# Side-chain swaps in a nanobody against a bacterial HicA-like toxin

HicA-like toxin, the target: MADRPRHPHKEIEAVVADAERKGWRWRKMGHWGRLFCPHAGRDGCQIGVNGTPKNPEDHARQVMRAIARCPHGMEDGS

Starting nanobody, the binder, numbered sequentially: QVQLVESGGGLVQAGGSLRLSCAASGFTLRNYSMYWYRQAPGKEREWVAAILDSGRLTEYADSVKGRFTISRDNAKNTVYLQMNSLKPEDTAVYYCYVYVDSNYWGQGTQVTVSA

The predicted pose of the binder on its target:
């Protein structure tokens, strides 16, 4: 588990935790935080995660979709 | 050892259906998010569907939404991709993917959709 605060919405928390298992990094930024993909450098992916989104489940799906589409960190054993 | 084995691919006419299976071993599928990707000749691998480890949340690429359904059977340690209303554009090798302690990919199963 990362040291970050737990997200108040369980579906968003689950998506963020899943991303962290895959090597994404969370930082406290903006409304709640941002996820940074495993790729080092400035061309890596970032995903904003809202602390109090208007529709939490839709937001969880948006974050999940963005993580799944990221081309970085998917290499075999790398 | 973590292993993923896809099956269920084949040749099908446009408008038809196929069900792909991804049998998992070396880990308990219930505890991990599982993904389907596909790759057509000459194209980059693209995401198709995902099912989150919590069980309820599923999501799909826009190109397959409403036609494909990801599901899992934890007792059989297997993830499925039900593909309906298939189009020639769905022709690809389909791979399942999981992250356990590193990235794991299956060998892939060919899906060919003819006009």
């Amino acid at each position: 588990m990362a040291d970050r605060p737990r997200h108040p919405h369980k579906e968003i928390e689950a998506v963020v935790a899943d991303a962290e298992r895959k090597g994404w990094r969370w930082r406290k930024m903006g409304h709640w935080g941002r996820l940074f993909c495993p790729h080092a450098g400035r061309d890596g992916c970032q995903i904003g995660v809202n602390g109090t989104p208007k529709n939490p489940e839709d937001h969880a799906r948006q974050v999940m979709r963005a993580i799944a589409r990221c081309p970085h960190g998917m290499e075999d054993g790398s | 050892q973590v292993q993923l084995v896809e099956s269920g691919g084949g040749l099908v006419q446009a408008g038809g259906s196929l069900r792909l299976s991804c049998a998992a071993s070396g880990f308990t599928l219930r505890n991990y998010s599982m993904y389907w990707y596909r790759q057509a000749p000459g194209k980059e691998r693209e995401w198709v569907a995902a099912i989150l480890d919590s069980g309820r949340l599923t999501e799909y690429a826009d190109s397959v939404k409403g036609r494909f359904t990801i599901s899992r059977d934890n007792a059989k340690n297997t993830v499925y991709l039900q593909m309906n209303s298939l189009k020639p554009e769905d022709t690809a090798v389909y791979y399942c993917y999981v992250y356990v302690d590193s990235n794991y990919w299956g060998q892939g199963t060919q899906v060919t959709v003819s006009a």

All structures and binding outcomes here are computed predictions, and none has been checked by experiment.

## CDR2 and its neighbours

Trial 1. Which way does predicted affinity move with Ser33→Thr in the binder's CDR1 and Ser54→Asn in CDR2?

Result: Upward. Ser33 hydrogen-bonds to target Asp18, whereas Thr33 only grazes it. Binder position 54 brushes target Glu11 with either side chain. These contacts do not explain the gain, and neither swap can take sole credit. Both are carried forward in the current lead.

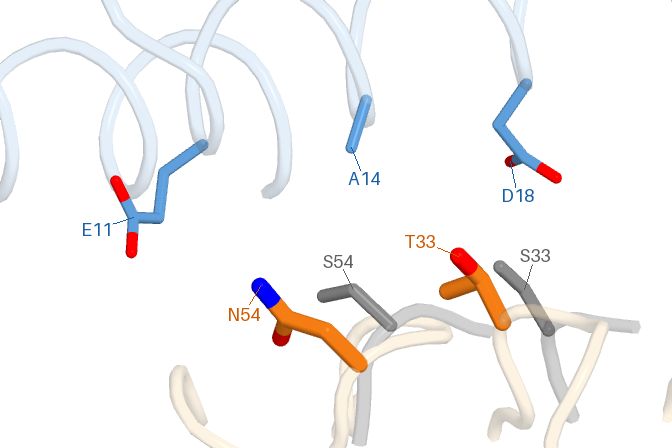
Ser33→Thr and Ser54→Asn with target Glu11, Ala14 and Asp18, with old side chains gray, new ones orange and target residues blue. These views use one predicted model apiece and draw its polar contacts as dashes; the text counts only contacts that most of the models share.

Trial 2. Would Thr58→Gln in CDR2 and Tyr97→Met in CDR3 leave the nanobody binding any differently from the current lead?

Result: Yes, it is predicted to bind more weakly. Binder position 58 keeps its hydrogen bond to target Arg61, which uses the binder's backbone. Tyr97 rests against target Met74, but Met97 merely skims target Gly73. Binder Asn103 and Trp105 also lose contacts with that methionine, and binder Asp62 loses its salt bridge to target Arg65. The ring may help organize the surface around target Met74.

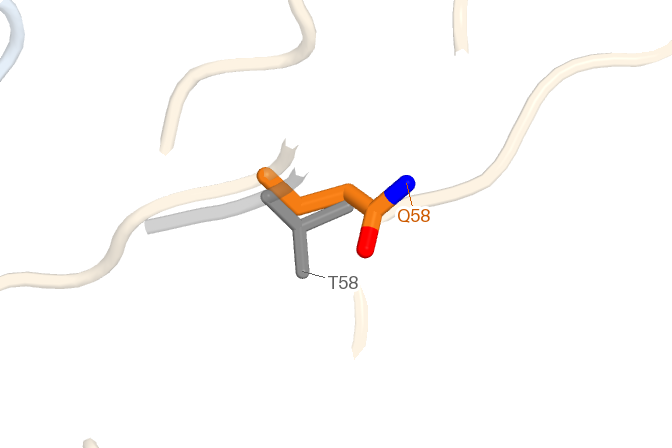
Thr58→Gln, with no target residue near enough to draw.

Trial 3. Does the variant with Thr33→Arg in CDR1 and Ile51→Ser in CDR2 hold the target more tightly?

Result: Seemingly not; its predicted grip loosens greatly, and no reliable binding arrangement emerges. Arginine could in principle pair with target Asp18, but it may be too long for this spot. Binder Ile51 has no stable target contact, so serine might instead disturb the nanobody's own packing.

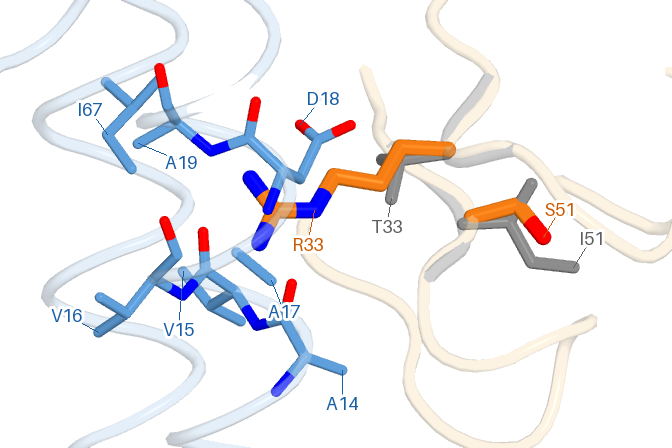
Thr33→Arg and Ile51→Ser, overlaid on the earlier design's pose, with target residues Ala14 through Ala19 and Ile67.

## Tyrosines of CDR1 and CDR3

Trial 4. Is the variant with Tyr35→Phe in CDR1 and Tyr97→Arg in CDR3 a stronger binder than the current lead?

Result: No, it is predicted to be far weaker, with no dependable placement on the target. Tyr35 lies against target Ala68 and hydrogen-bonds to target Asp18 and Lys22, bonds that phenylalanine's side chain cannot make. Arg97 puts a charge where a ring met the nonpolar target Met74. Either swap could be responsible.

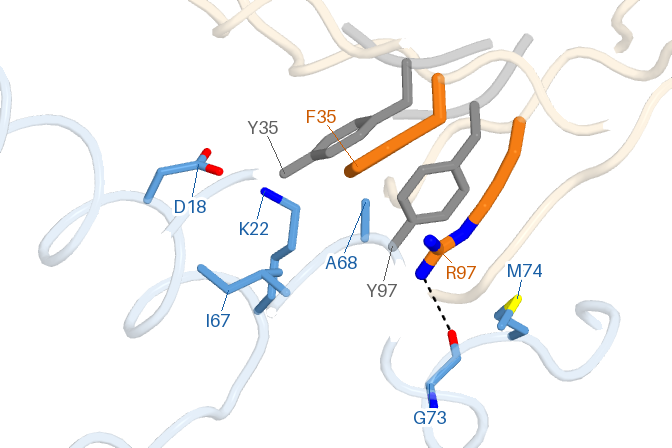
Tyr35→Phe and Tyr97→Arg with target Asp18, Lys22, Ala68 and Met74.

Trial 5. Do Tyr97→Phe and Tyr99→Asn, both in CDR3, reduce binding?

Result: No, predicted binding holds. Phe97 stays against target Met74 and also reaches target Lys22, suggesting that the ring matters more than the hydroxyl. Asn99 keeps the tyrosine's contacts with target Arg21 and Lys22 and adds a hydrogen bond to that arginine's backbone. Elsewhere, binder Leu57 loses some packing and binder Asp62 its salt bridge. The current lead stays.

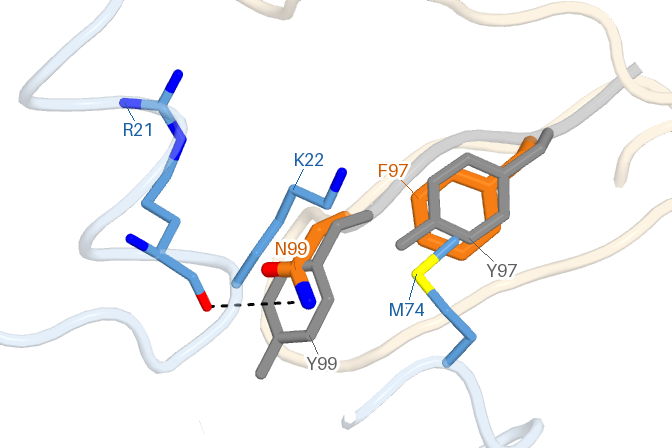
Tyr97→Phe and Tyr99→Asn with target Arg21, Lys22 and Met74.

## CDR3 and the target's tail

Trial 6. In which direction do Leu52→Val in CDR2 and Asn103→Arg in CDR3 move the expected affinity?

Result: Sharply downward. Leu52 covers target Glu11, Ala14 and Val15 on a helix, while the shorter valine meets target Met64 instead. Arg103 keeps the asparagine's hydrogen bonds to the backbone of target Gly73 and Glu75, but loses the backbone-to-backbone bond with target Gly77. Binder Trp105 also stops bonding to the backbone of target Met74. The fit appears to suffer at both sites.

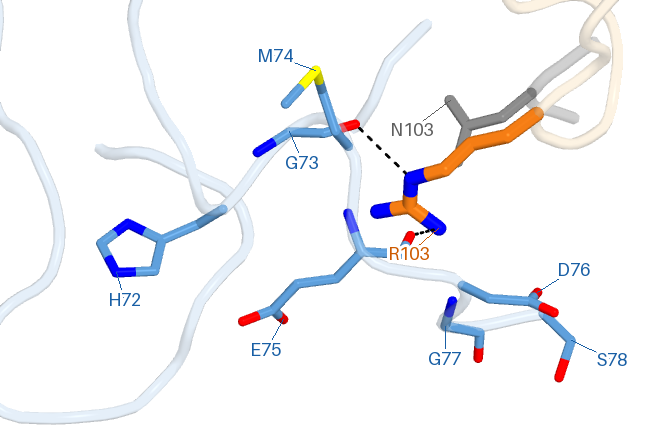
Asn103→Arg with the target's tail from His72 to Ser78.

Trial 7. Would Ser102→Asp and Asn103→Gln, neighbours in CDR3, make any difference to binding?

Result: Yes, the model has it weakening. Ser102 lightly touches target Gly77, while Asp102 finds no lasting partner, perhaps because target Glu75 and Asp76 share its charge. Of the asparagine's contacts, Gln103 keeps only the hydrogen bond to the backbone of target Glu75. Binder Trp105 again loses its backbone partner, and Leu57 some packing. An extra methylene may be enough to misplace the amide.

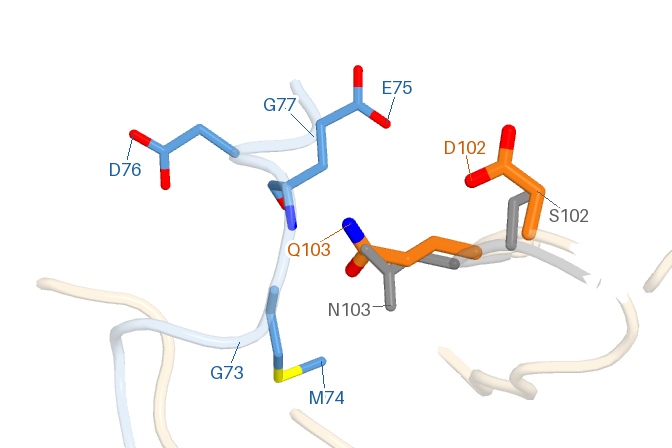
Ser102→Asp and Asn103→Gln with target Gly73 through Gly77.

## Across the target's helices

Trial 8. With Tyr35→Ile in CDR1 and Tyr99→Leu in CDR3, does the nanobody grip the target more tightly?

Result: Seemingly not; the computed grip is much looser, and the complex has no trustworthy geometry. Ile35 cannot hydrogen-bond to target Asp18 or Lys22, and Leu99 replaces a ring lying along target Arg21 and Lys22. Since binder position 99 accepted asparagine, suspicion leans toward Ile35, though neither swap is isolated.

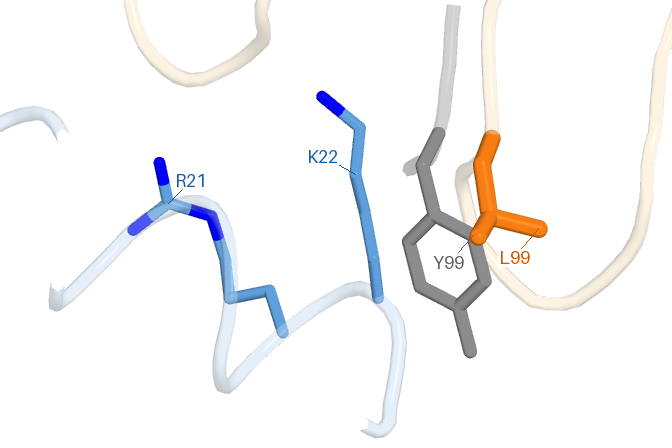
Tyr99→Leu with target Arg21 and Lys22.

Trial 9. Do Thr33→Ile in CDR1 and Tyr99→Phe in CDR3 make a stronger binder than the current lead?

Result: No, an equivalent one by prediction. Ile33 settles against target Val15 and Asp18, and Phe99 keeps the contacts with target Arg21 and Lys22. Binder Ala50 and Leu52 pick up target Met64 as binder Leu57 lets go of it. Packing seems to be redistributed without net benefit, and neither swap is kept.

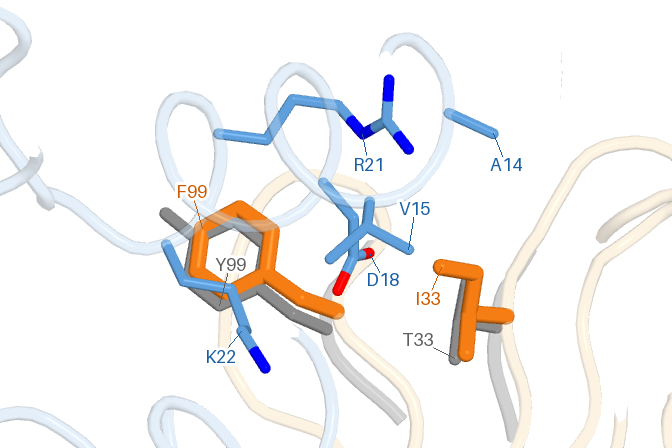
Thr33→Ile and Tyr99→Phe with target Val15, Asp18, Arg21 and Lys22.

Trial 10. Is binding reduced by Thr33→Ser in CDR1 together with Leu57→Arg in CDR2?

Result: Yes, it is predicted to drop steeply, leaving no credible docked position. Ser33 was compatible with docking in the starting design, which points toward Arg57. Leu57 nestles among target Glu11, Glu57, Ala60, Arg61 and Met64. Despite the nearby acids, this patch probably favors a compact nonpolar side chain over a long charged one.

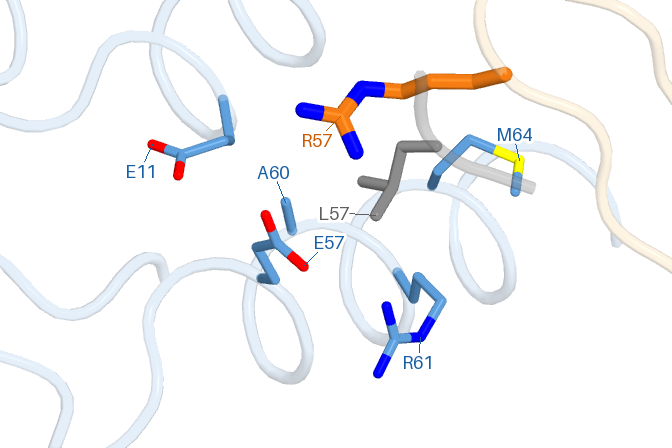
Leu57→Arg with target Glu11, Glu57, Ala60, Arg61 and Met64.

Trial 11. Where does modelled affinity go with Ile51→Val in CDR2 and Asn103→Val in CDR3?

Result: Downward. Val51 adds only a faint touch on target Met64. Val103 leans on target Glu75, but all the asparagine's hydrogen bonds to the target's tail are gone. Exposed backbone offers polar groups that a valine side chain cannot satisfy, making this swap the likelier cause.

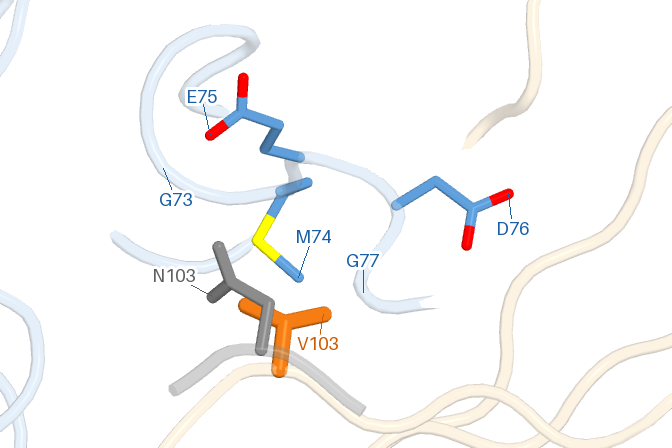
Asn103→Val with target Gly73 through Gly77.

Trial 12. Would a variant with Tyr35→Asn in CDR1 and Arg56→Tyr in CDR2 bind any differently from the current lead?

Result: Yes, more weakly, according to the prediction. Asn35 is polar but apparently too short to reach target Asp18 and Lys22, and it hardly meets target Ala68. Tyr56 makes no steady contact, giving up the arginine's salt bridge to target Glu11 while also removing a positive charge from beside target Lys10.

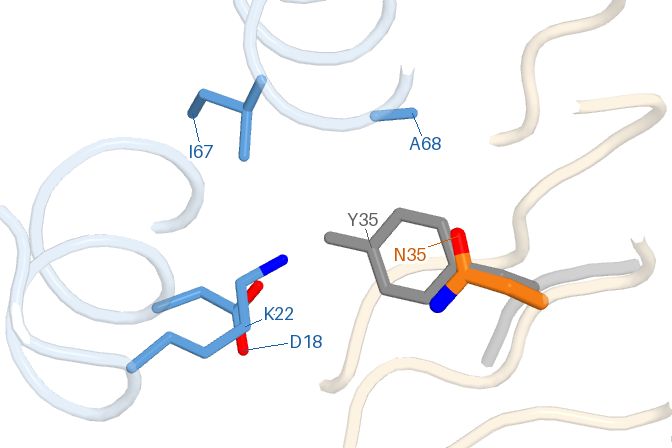
Tyr35→Asn with target Asp18, Lys22, Ile67 and Ala68.

Trial 13. Do Tyr35→Val in CDR1 and Leu57→Gln in CDR2 tighten the hold on the target?

Result: Seemingly not; the predicted hold slackens greatly, and the binding mode becomes uncertain. Valine has much less reach than tyrosine toward target Ala68. Glutamine, like arginine before it, brings a polar group to the patch around target Met64. Both swaps plausibly remove useful packing.

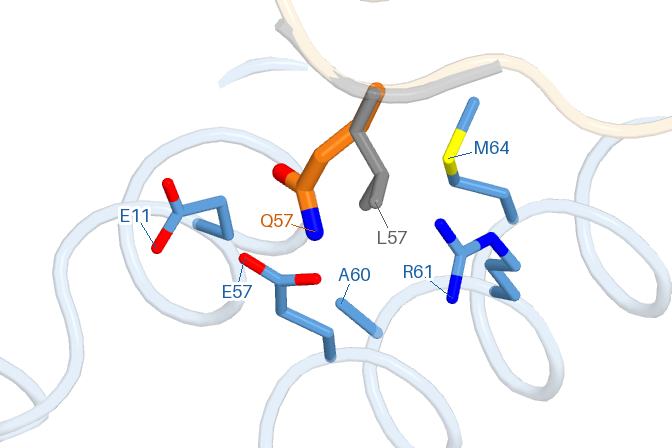
Leu57→Gln, overlaid on the earlier design's pose, with target Glu11, Glu57, Ala60, Arg61 and Met64.

Trial 14. Is the variant with Tyr97→Met and Tyr99→Asp in CDR3 a stronger binder than the current lead?

Result: No, it is computed to be much weaker and finds no convincing seat on the target. Aspartate might seem a natural partner for target Arg21 and Lys22, but any attraction fails to rescue this pair. Met97 again removes the ring beside target Met74. The outcome is worse than in trial 2, hinting that Asp99 adds a cost of its own.

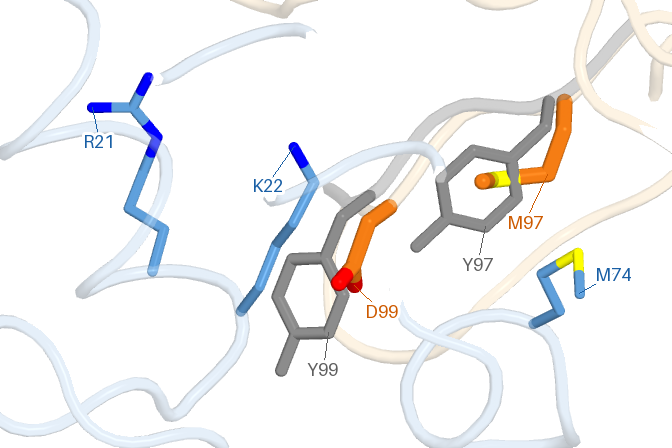
Tyr97→Met and Tyr99→Asp with target Arg21, Lys22 and Met74.

Trial 15. Does combining Arg56→Ser in CDR2 with Tyr99→Phe in CDR3 reduce binding?

Result: No, binding is expected to hold. Phe99 again lies along target Arg21 and Lys22. Ser56 abandons the salt bridge to target Glu11, whose value may have been offset by repulsion from target Lys10. This suggests that the loss in trial 12 owes more to Asn35 than to the missing bridge. The current lead is unchanged.

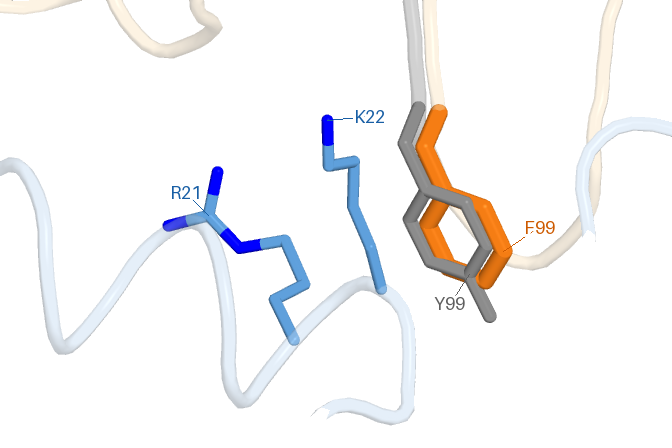
Tyr99→Phe with target Arg21 and Lys22.

## The tail and the helical face

Trial 16. Which way is affinity predicted to shift with Thr33→Ser in CDR1 and Asn103→Gln in CDR3?

Result: Far downward. Ser33 regains its hydrogen bond to target Asp18, but Gln103 only skims target Gly73, Met74 and Gly77. Binder Trp105 loses its bond to the backbone of target Met74, and binder Glu59 its salt bridge to target Arg65. The restored bond apparently cannot make up for these losses.

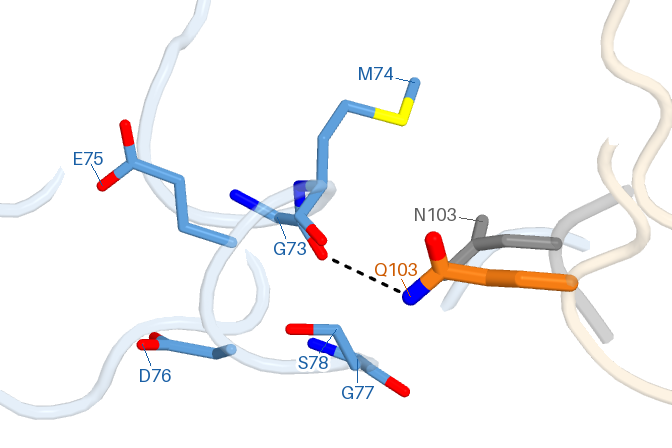
Asn103→Gln with target Gly73 through Ser78.

Trial 17. Would Ala50→Val in CDR2 and Ser102→Arg in CDR3 change how the nanobody binds compared with the current lead?

Result: Yes, it is predicted to bind more strongly. Glancing contacts become real packing, with Val50 against target Met64 and Arg102 against target Gly77. Valine adds nonpolar bulk, and arginine may suit the acidic tail, although no salt bridge appears. The gain comes despite binder Leu57 leaving target Ala60 and Arg61, and binder Asp53 now sitting near the like-charged target Asp18. Both swaps join the current lead.

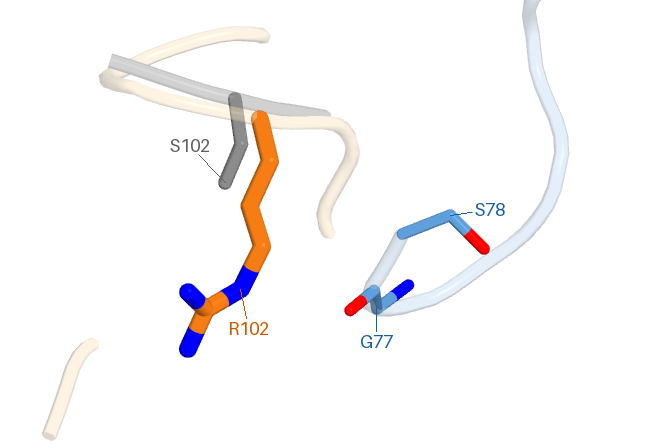
Ser102→Arg with target Gly77 and Ser78.

Trial 18. Does the variant with Tyr35→Leu in CDR1 and Tyr104→Gln in CDR3 cling to the target more tightly?

Result: Seemingly not; its modelled grip stays similar. Leu35 keeps the packing on target Ala68 while dropping the hydrogen bond to target Lys22, and Gln104 grazes target Asp76 as the tyrosine does. Hydrogen bonding from binder position 35 thus looks dispensable in this background. Leucine may fill the space better than isoleucine, valine or asparagine, though those came with other swaps on an earlier design. Neither swap is kept.

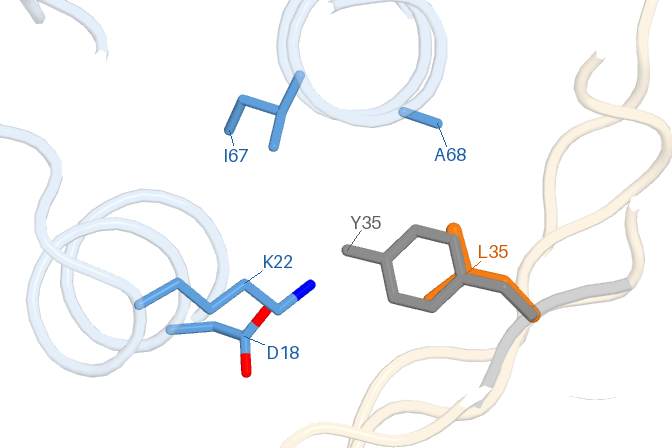
Tyr35→Leu with target Asp18, Lys22, Ile67 and Ala68.

Trial 19. Do Asp53→Tyr in CDR2 and Tyr104→Phe in CDR3 give a stronger binder than the current lead?

Result: Yes, stronger by prediction. Asp53 forms a salt bridge with target Arg21 but sits uncomfortably near target Asp18. Tyr53 gives up both interactions and lies against target Ala14 and Asp18, and binder Leu52 now reaches that aspartate too. Phe104 still only brushes target Asp76. Trading repulsion for packing is the likelier explanation, although the swaps are not tested apart. Both are kept.

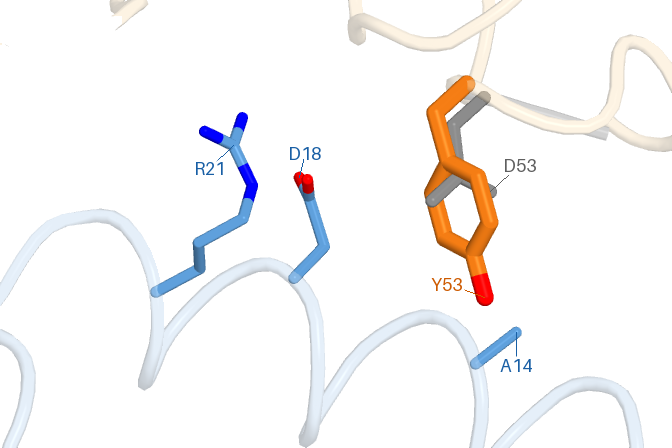
Asp53→Tyr with target Ala14, Asp18 and Arg21.

## The final interface

The design from trial 19 is the best overall. It carries Ser33→Thr, Ala50→Val, Asp53→Tyr, Ser54→Asn, Ser102→Arg and Tyr104→Phe, and is predicted to bind far better than the start, through a confidently modelled interface.

Final nanobody: QVQLVESGGGLVQAGGSLRLSCAASGFTLRNYTMYWYRQAPGKEREWVAVILYNGRLTEYADSVKGRFTISRDNAKNTVYLQMNSLKPEDTAVYYCYVYVDRNFWGQGTQVTVSA

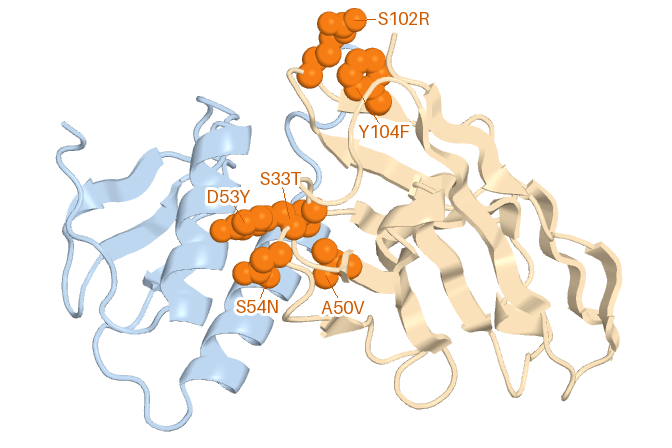
The whole final complex, with the target pale blue, the binder pale orange and side chains that differ from the start as orange spheres.

## What this target wants

At the target's tail, the predictions favor asparagine at binder position 103, bonding to the backbone of target Gly73, Glu75 and Gly77. Every variant replacing it scores as a weaker predicted binder. They also favor an aromatic ring at binder position 97, which meets target Met74 alongside the untested framework residues Tyr37 and Trp105. Arginine at binder position 102 belongs to an improving pair.

On the helices, the predictions favor nonpolar coverage: binder Val50, Leu52 and Leu57 around target Met64, and Tyr53 over target Ala14 and Asp18. Binder Thr33 hydrogen-bonds to that aspartate in the final model. Binder position 35 appears to need enough reach to meet target Ala68, as tyrosine and leucine have. Binder Trp47 and Glu59, also untested, engage target Arg65. Binder positions 56, 99 and 104 tolerate some variation.

Allowing that every swap comes with a partner, the predictions disfavor arginine at binder position 33, short or β-branched residues at 35, valine at 52, polar residues at 57, loss of the ring at 97, and acids near the target's own acidic groups. Close packing and well-placed bonds to the target's backbone seem to count for more than simply offering an opposite charge.